We start with the target: an LprI N-terminal domain-containing protein from Nitratifractor, annotated as a lysozyme inhibitor and possibly shown here as a single domain.

Target sequence: MKIFPRFIAGVFLSTALWAMPSDYCPQPPWCSTDWSLLSPGERTVCSDEILSIEDNLLSSIYRHLQFYPSIDVDALRLEEKAWLRRRNRIADRDELMLFYLERIRVLAERLARARRMR

Against it sits a 73-residue minibinder, three helices joined by loops, one of them rich in proline.

Starting binder sequence: MKKKIFDKFYEKAQEFDPEVLDALIDELKLFLEILKVLPPEPPPPPPGFFPSSGRRLVKQFVKLMKKIRKLKE

Structure prediction before any mutation:
Amino acid sequence: MKIFPRFIAGVFLSTALWAMPSDYCPQPPWCSTDWSLLSPGERTVCSDEILSIEDNLLSSIYRHLQFYPSIDVDALRLEEKAWLRRRNRIADRDELMLFYLERIRVLAERLARARRMR
Amino acid sequence: MKKKIFDKFYEKAQEFDPEVLDALIDELKLFLEILKVLPPEPPPPPPGFFPSSGRRLVKQFVKLMKKIRKLKE
């Protein structure tokens, strides 16, 4: 379940899930799994609205980056995999929110740069 | 809970460059557009969705980012 397409499948599975009722913000799609199989960080994300929004936002930026020719997609995928390993070990909600926010900042900066470079 | 966490977000996001904030605002607005095309109830939502507060919360994030962006003009 942790292969690259499933790893970023939140955006793609979220596309399939966008037919869901309005006024909802979806949890990451892997939250439908038996929670005993989830890491501490994953459980924390699935149980918190703000973290779920951050995960969706991060996935969106990550997906958009991969459309730019200036982005080394293989390197980005390896970086994201390593980042997620660290994310999975952070159970404290406040710590995890700042961890997500810093990653979002880093990827958003790269997105802004990629948009300038064409 | 959410109030305290918004304060931490606000403090951290104030450090972001204007171009980072612009990119984030664009991504959040795209997310809001996707949420608008989701159908309204009446079948029960599937497991894995938060009830009725998520769109409002995303709007609050957009407002927060725009507020910070305006201060940097």

Every verdict on binding here comes from a computed prediction of the interface, and the structures are computed too; nothing has been measured.

The binder lies across a mostly helical face of the target. Its first helix places Ile5, Phe6 and Phe9 near target residues Ile50, Met97 and Leu101. Its second helix runs past target Leu57, Ile104, Ala108 and Leu111, with Glu27 hydrogen-bonded to Ser60 and His64. The proline-rich loop approaches target Tyr24 and Gln27, and the third helix rests Leu57, Val58 and Phe61 against target Ile50 and Ile53. Charged pairs ring the edge, such as binder Lys2 with target Glu49. This is our first baseline, and each design is compared with the baseline of its moment.

## Design 1: positions 5 and 20

The first design carries p.Ile5Phe and p.Val20Thr. On helix 1, Ile5 packs against target Ile50, Arg93 and Met97. On helix 2, Val20 lies against target Arg105 and Glu109.

This design ranks higher and becomes the baseline. Phe5 keeps Ile50 and Met97 and adds Glu54, while Thr20 now meets Ala108 and Glu109. The pose shifts as well, and binder Ala23 gains Leu111. Phenylalanine probably helps by offering a larger nonpolar surface, but the two substitutions came together, so neither earns the credit alone.

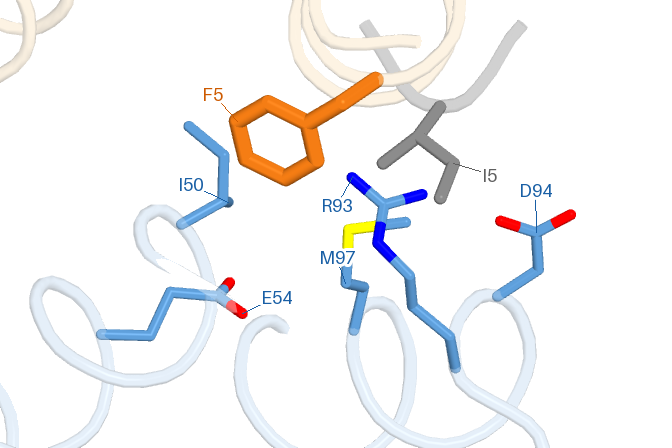
p.Ile5Phe, with the old side chain in gray, the new one in orange and target residues, including Ile50, Glu54 and Met97, in blue. Here and below, any dashes link polar atoms that lie close in one sampled model; some don't hold up in repeat predictions, and the text doesn't count them.

## Design 2: positions 40 and 54

Next come p.Pro40Ala in the loop and p.Gly54Arg in helix 3. Pro40 only grazes target Pro21 and Ser22. Gly54 makes a backbone-to-backbone hydrogen bond with target Asp23.

The predicted effect is negative, and the baseline stays. Ala40 has no steady contact, and Arg54 packs against Cys25 instead of keeping the bond to Asp23. Elsewhere, binder Leu35 leaves Pro26 and Pro46 leaves Trp35. Those losses may outweigh a few new contacts made by binder lysines.

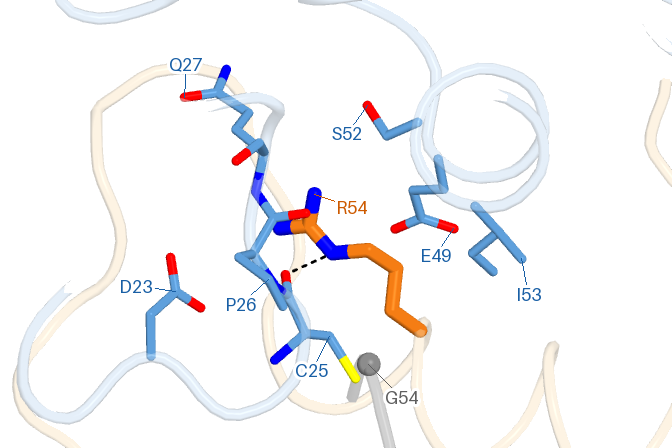
p.Gly54Arg, drawn with target residues including Asp23, Cys25 and Pro26.

## Design 3: positions 23 and 50

Here we have p.Ala23Val and p.Phe50Gly. Ala23, on helix 2, touches target Leu111. Phe50, in the loop, has only light contact with target Glu49, despite its size.

The design is predicted to bind more tightly, and it is the new baseline. Val23 reaches Ala108, Leu111, Ala112 and the side chain of Arg115, and Gly50 lightly touches Tyr24 and Glu49. The likely reason is valine's extra nonpolar bulk beside alanines and a leucine, though the glycine change is not separated from it. The Gly54 bond to Asp23 is lost along the way.

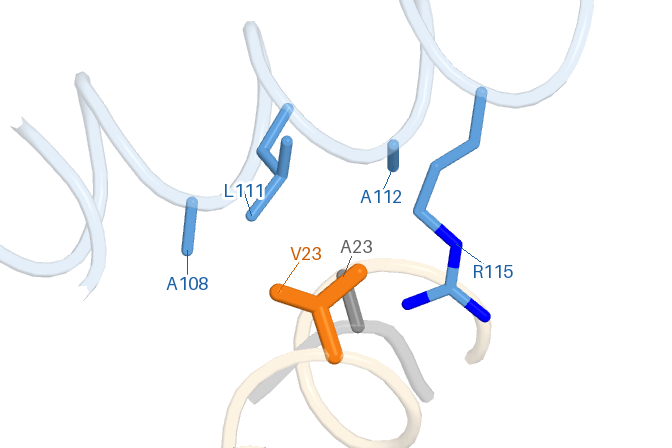
p.Ala23Val, drawn with target residues Ala108, Leu111, Ala112 and Arg115.

## Design 4: positions 46 and 53

This design pairs p.Pro46Ile with p.Ser53Arg. Pro46, in the loop, packs against target Cys25 and Gln27. Ser53, in helix 3, hydrogen-bonds to target Glu49.

It ranks level with the baseline, which is kept. Ile46 now just brushes Gln27, and Arg53 finds no steady partner, even with an acidic residue in the neighborhood. Binder Glu27 trades its packing on His64 for Leu57. On contacts alone we might expect a penalty, so they don't explain the tie.

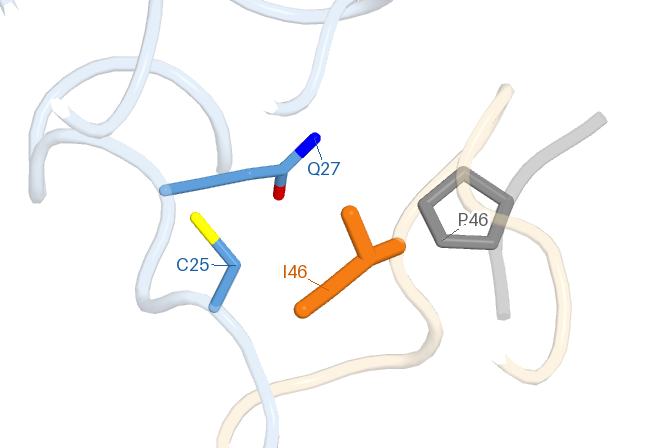
p.Pro46Ile, drawn with target residues Cys25 and Gln27.

## Design 5: positions 27 and 34

Now helix 2 changes twice: p.Glu27Ala and p.Ile34Val. Glu27 hydrogen-bonds to target Ser60 and His64 and packs against Ile61 and His64. Ile34 has no steady contact.

The complex is predicted to be strongly destabilized, and the baseline stays. Ala27 merely skims Leu57 and Ser60, while Val34 still touches nothing steadily. Alanine's short, nonpolar side chain can neither hydrogen-bond nor fill much space, which probably accounts for much of the drop, although the two substitutions were not tried apart.

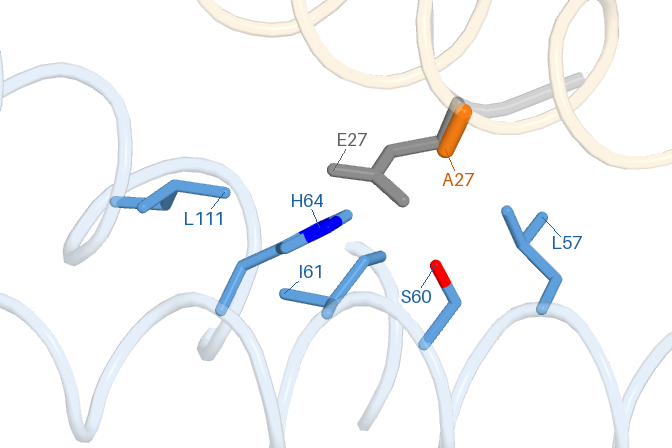
p.Glu27Ala, drawn with target residues including Ser60, Ile61 and His64.

## Design 6: positions 19, 27, 31 and 46

Four substitutions arrive together: p.Glu19Asp, p.Glu27Phe, p.Phe31Arg and p.Pro46Ile. On helix 2, Glu19 packs against and forms a salt bridge with target Arg116, Glu27 has the contacts we just saw, and Phe31 lies on target Pro26. In the loop, Pro46 packs against Cys25 and Gln27.

The design ranks higher and is carried forward as the baseline. Asp19 keeps the salt bridge. Phe27 packs against Leu57, Ser60, Ile61, His64 and Leu111; Arg31 moves onto Asn56; Ile46 meets Trp35 and Ser47. The pose shifts too. Phe27's broad nonpolar contact is a plausible contributor, but nothing here isolates it from the other three.

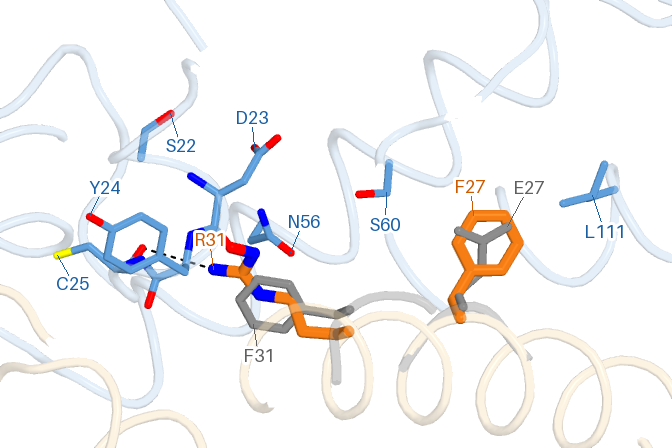
p.Glu27Phe and p.Phe31Arg, drawn with target residues including Asn56, Ser60 and Leu111.

## Design 7: positions 8 and 51

We turn to p.Lys8Ile on helix 1 and p.Pro51Leu at helix 3. In the baseline Lys8 has no steady target contact, and Pro51 only grazes target Tyr24.

This one is predicted to bind more weakly, so the baseline stays. Ile8 lightly touches Leu98, and Leu51 lightly touches Glu49. Binder Phe6 and Leu57 even gain contact with target Ile50. The contacts don't explain the lower rank.

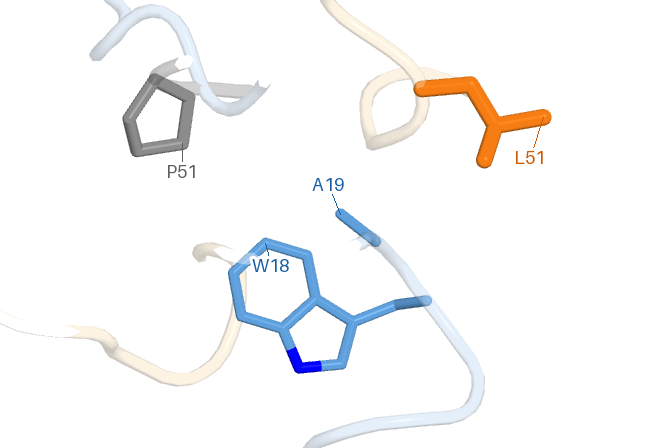
p.Pro51Leu, with the old binder laid onto the new pose and target residues Trp18 and Ala19 drawn.

## Design 8: positions 16 and 48

The substitutions are p.Phe16Ile and p.Gly48Ala, both in loops. Phe16 packs against target Leu101 and Arg105. Gly48 just reaches target Glu49.

The predicted effect is negative, and the baseline remains. Ile16 holds on to Arg105 but loses Leu101, Ala48 has no steady contact, and binder Leu24 lets go of target Leu57. Isoleucine is smaller than phenylalanine and lacks its ring, which may leave Leu101 less well covered; the change at 48 could also matter.

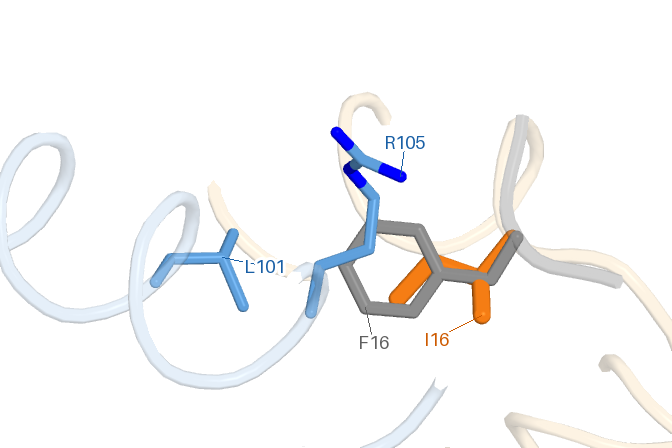
p.Phe16Ile, drawn with target residues Leu101 and Arg105.

## Design 9: positions 1 and 37

Here are p.Met1Ser, at the start of the chain, and p.Val37Glu, in the loop after helix 2. Neither Met1 nor Val37 has a steady contact with the target.

The predicted effect is neutral, and the baseline is unchanged. Ser1 brushes Arg93, and Glu37 touches nothing steadily. With so little contact at either position, there was probably little to lose.

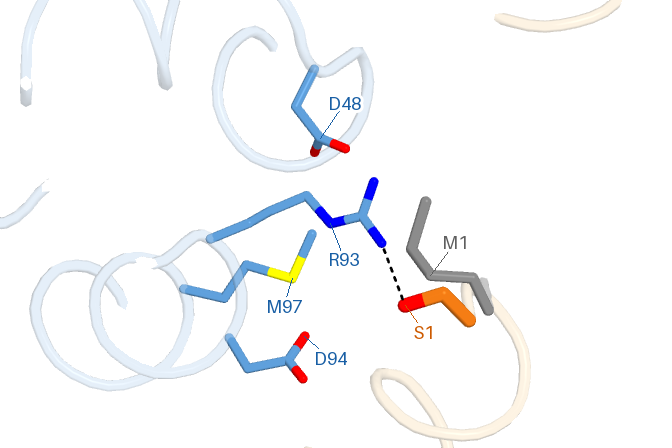
p.Met1Ser, drawn with target residues including Arg93, Asp94 and Met97.

## Design 10: positions 28 and 31

Back on helix 2, this design has p.Leu28Phe and p.Arg31Tyr. Leu28 packs against target Leu57, and Arg31 against target Asn56.

It is predicted to bind about as tightly as the baseline, which stays in place. Phe28 keeps Leu57. Tyr31 packs against Cys25, Ile53 and Asn56 and hydrogen-bonds to Asn56. Binder Arg55 gains a salt bridge with Asp23, while Leu24 loses Leu57. Tyrosine can both pack and hydrogen-bond, which may be why it stands in for arginine here.

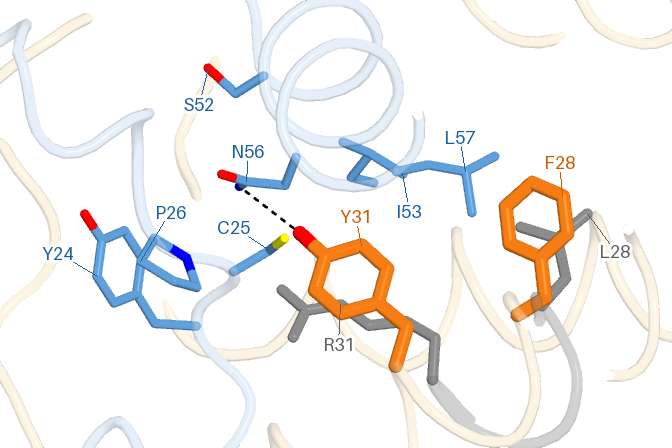
p.Arg31Tyr and p.Leu28Phe, drawn with target residues including Cys25, Asn56 and Leu57.

## Design 11: positions 31 and 41

p.Arg31Tyr returns, now beside p.Glu41Lys. Arg31 again starts on target Asn56, and Glu41, in the loop, packs against target Tyr24.

Once more the design ranks level, and the baseline holds. Tyr31 packs against and hydrogen-bonds to both Tyr24 and Asn56, and Lys41 moves to Cys25. Binder Phe49 gains Cys25 and Cys46, but Leu24 and Phe27 both lose Leu57. Gains and losses may roughly cancel.

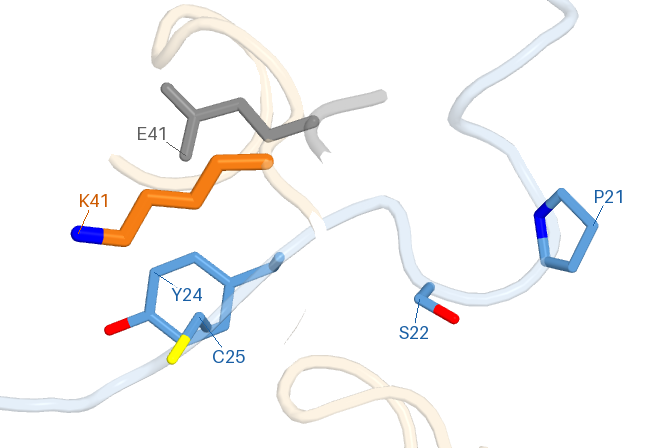
p.Glu41Lys, drawn with target residues Pro21, Ser22, Tyr24 and Cys25.

## Design 12: positions 26 and 49

This design combines p.Asp26Glu and p.Phe49Glu. Asp26, on helix 2, forms a salt bridge with target Arg115. Phe49, in the loop, packs against target Pro26, Gln27, Ser47, Asp48 and Glu49.

The complex is predicted to be neither stabilized nor destabilized, and the baseline stays. Glu26 keeps the salt bridge, as its matching charge allows. The binder's new Glu49 sits near the target's own Glu49, like charge beside like, and Ile46 loses Trp35 as the pose shifts. That ought to cost something, so the contacts leave this tie unexplained.

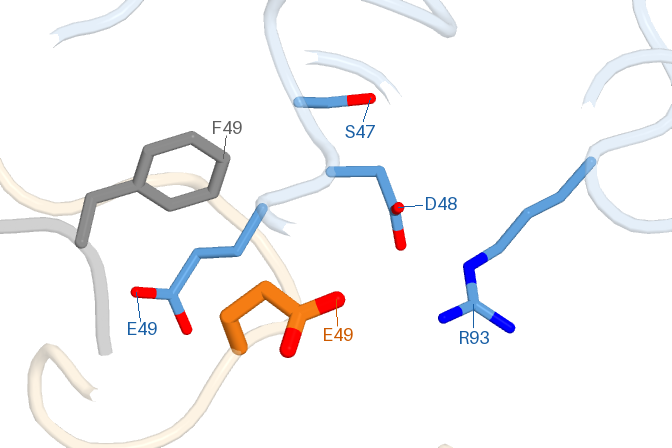
p.Phe49Glu, with the old binder laid onto the new pose and target residues including Asp48 and Glu49 drawn.

## Design 13: positions 9 and 28

Next, p.Phe9Ile on helix 1 and p.Leu28Phe on helix 2. Phe9 packs against target Leu101, and Leu28 against target Leu57.

The predicted effect is nil, and the baseline is kept. Ile9 holds Leu101 and adds Met97, and Phe28 stays on Leu57. Nearby, binder Lys8 gains a salt bridge with Asp94. Both swaps exchange one nonpolar side chain for another, which fits the lack of change.

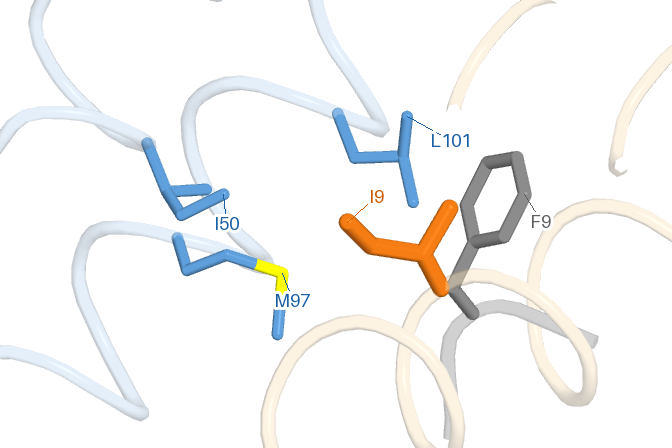
p.Phe9Ile, drawn with target residues Ile50, Met97 and Leu101.

## Design 14: positions 28 and 31

The same two helix 2 positions return with different residues: p.Leu28Val and p.Arg31Ser. As before, Leu28 rests on target Leu57 and Arg31 on target Asn56.

This design ranks far lower, and the baseline stays. The prediction doesn't settle on a trustworthy arrangement of the complex, so there are no new contacts to describe. Both replacements are smaller, and serine also lacks arginine's charge and length. That may be the cause, but the pair can't be split.

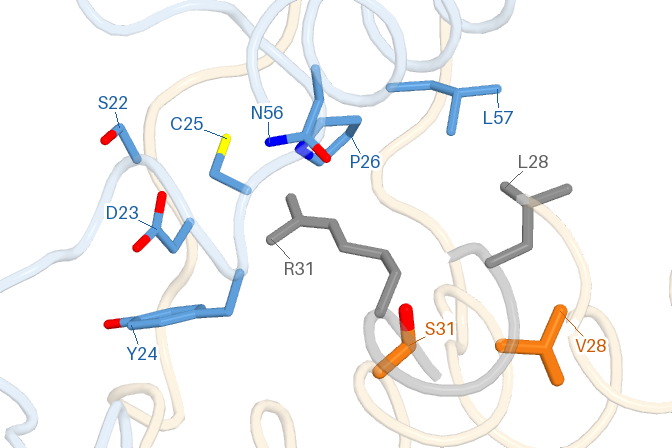
p.Arg31Ser and p.Leu28Val, laid onto the earlier design's pose, with target residues including Tyr24, Asn56 and Leu57.

## Design 15: positions 53 and 54

Helix 3 now takes p.Ser53Arg and p.Gly54Ala. Ser53 hydrogen-bonds to target Glu49, and Gly54 lightly touches target Ile53.

The complex is predicted to be stabilized, and this design becomes the baseline. Arg53 packs against Glu49 and forms a salt bridge with it, and Ala54 packs against Pro26. The pose shifts, bringing Phe6 to Ile50 and Val37 to Tyr24, while Phe27 loses Leu57. Opposite charges at Arg53 and Glu49 offer a likely reason. Still, the same arginine found no partner in its earlier outing, so its setting matters, and Ala54 may contribute.

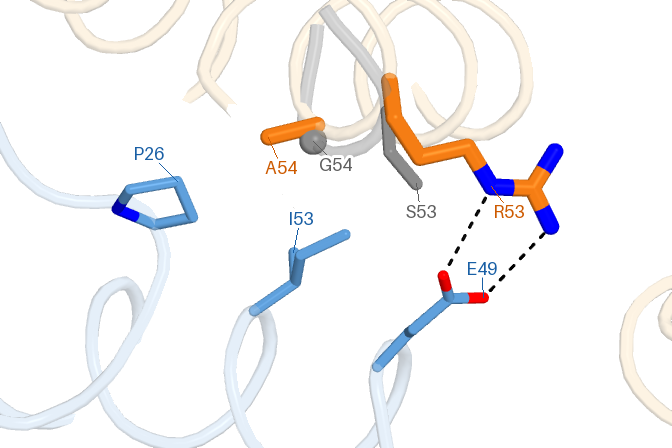
p.Gly54Ala and p.Ser53Arg, drawn with target residues Pro26, Glu49 and Ile53.

## Design 16: positions 5, 24, 27 and 34

Four substitutions again: p.Phe5Trp, p.Leu24Ser, p.Phe27Asn and p.Ile34Leu. Phe5 packs against target Ile50 and Met97; Leu24 against Leu57, Ile104 and Ala108; Phe27 against Ser60, Ile61, His64 and Leu111; and Ile34 against Asp23 and Tyr24.

The design ranks lower, leaving the baseline as it was. Trp5 keeps both contacts, and Leu34 adds Ala19. Ser24 only skims its old neighbors. Asn27 hydrogen-bonds to Ser60 and His64 but packs only on Ile61. Small polar side chains at 24 and 27 probably cover this nonpolar surface poorly, though the four changes can't be ranked against each other.

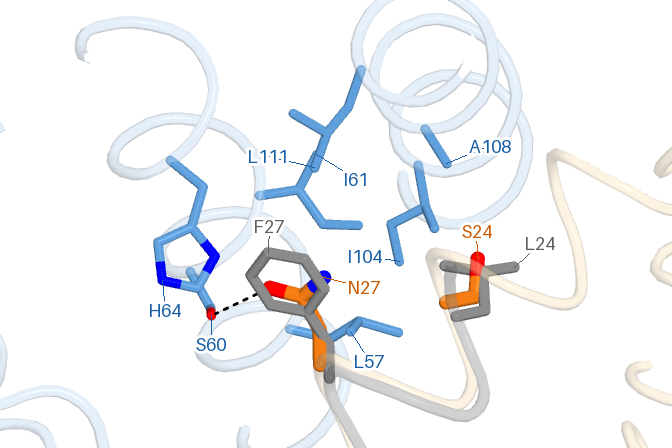
p.Phe27Asn and p.Leu24Ser, drawn with target residues including Ile61, Ile104 and Leu111.

## Design 17: positions 9 and 20

This design has p.Phe9Tyr on helix 1 and p.Thr20Val on helix 2. Phe9 packs against target Leu101, and Thr20 against target Ala108 and Glu109.

It is predicted to bind more weakly, and the baseline stands. Tyr9 hydrogen-bonds to Glu54 and packs against Glu54, Met97 and Leu101, and Val20 adds Arg105. Locally that looks like a gain, so the contacts at these positions don't explain the result. Binder Val23 does lose Leu111, and Leu24 loses Leu57.

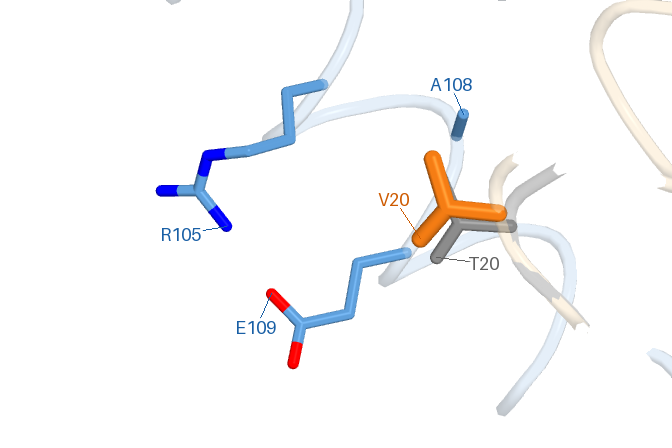
p.Thr20Val, drawn with target residues Arg105, Ala108 and Glu109.

## Where the series ends

The overall best is the design that brought in Arg53 and Ala54. It is predicted to bind far more tightly than the starting design.

Final binder sequence: MKKKFFDKFYEKAQEFDPDTLDVLIDFLKLRLEILKVLPPEPPPPIPGFGPSRARRLVKQFVKLMKKIRKLKE

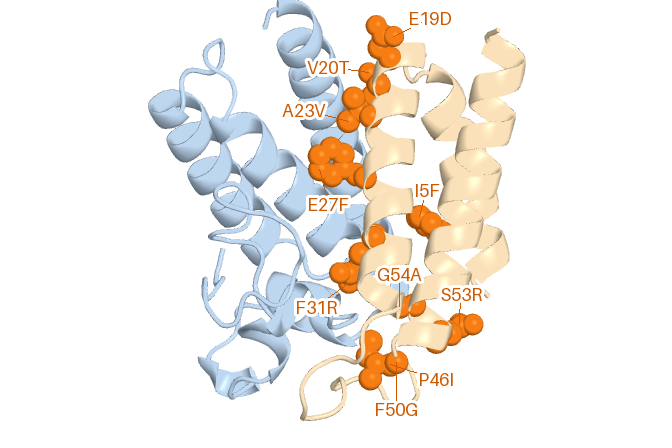
The whole final complex, with the target in pale blue, the binder in pale orange and the side chains that differ from the start as orange spheres.

## What this target wants

The predictions favor a nonpolar core with charges at its rim. On helix 1, positions 5, 6 and 9 supply nonpolar side chains to target Ile50, Met97 and Leu101. Phenylalanine serves at 5, and at 9 isoleucine does as well. In the loop that follows, Phe16 covers Leu101 and Arg105, and the smaller isoleucine came with a lower rank.

Helix 2 carries the center. Val23, Leu24, Phe27 and Leu28 face target Leu57, Ile61, Ala108 and Leu111. Bulky nonpolar residues look best here; alanine or asparagine at 27 and serine at 24 all appeared in designs that lost ground. Position 31 seems to want a long or aromatic side chain that can hydrogen-bond: tyrosine matches arginine, which in the final model bonds to Asn56 and to the backbone of Asp23 and Cys25. Serine there, alongside valine at 28, went with a collapse.

At the rim, acids at 19 and 26 meet target Arg116 and Arg115, while Lys2 and Arg53 meet Glu49. On helix 3, Leu57, Val58 and Phe61 close over Ile50 and Ile53, and a small alanine at 54 fits where arginine did not fare well.

So avoid short or polar side chains in the helix 2 core. Most of these lessons come from paired changes, and single substitutions would be needed to test them.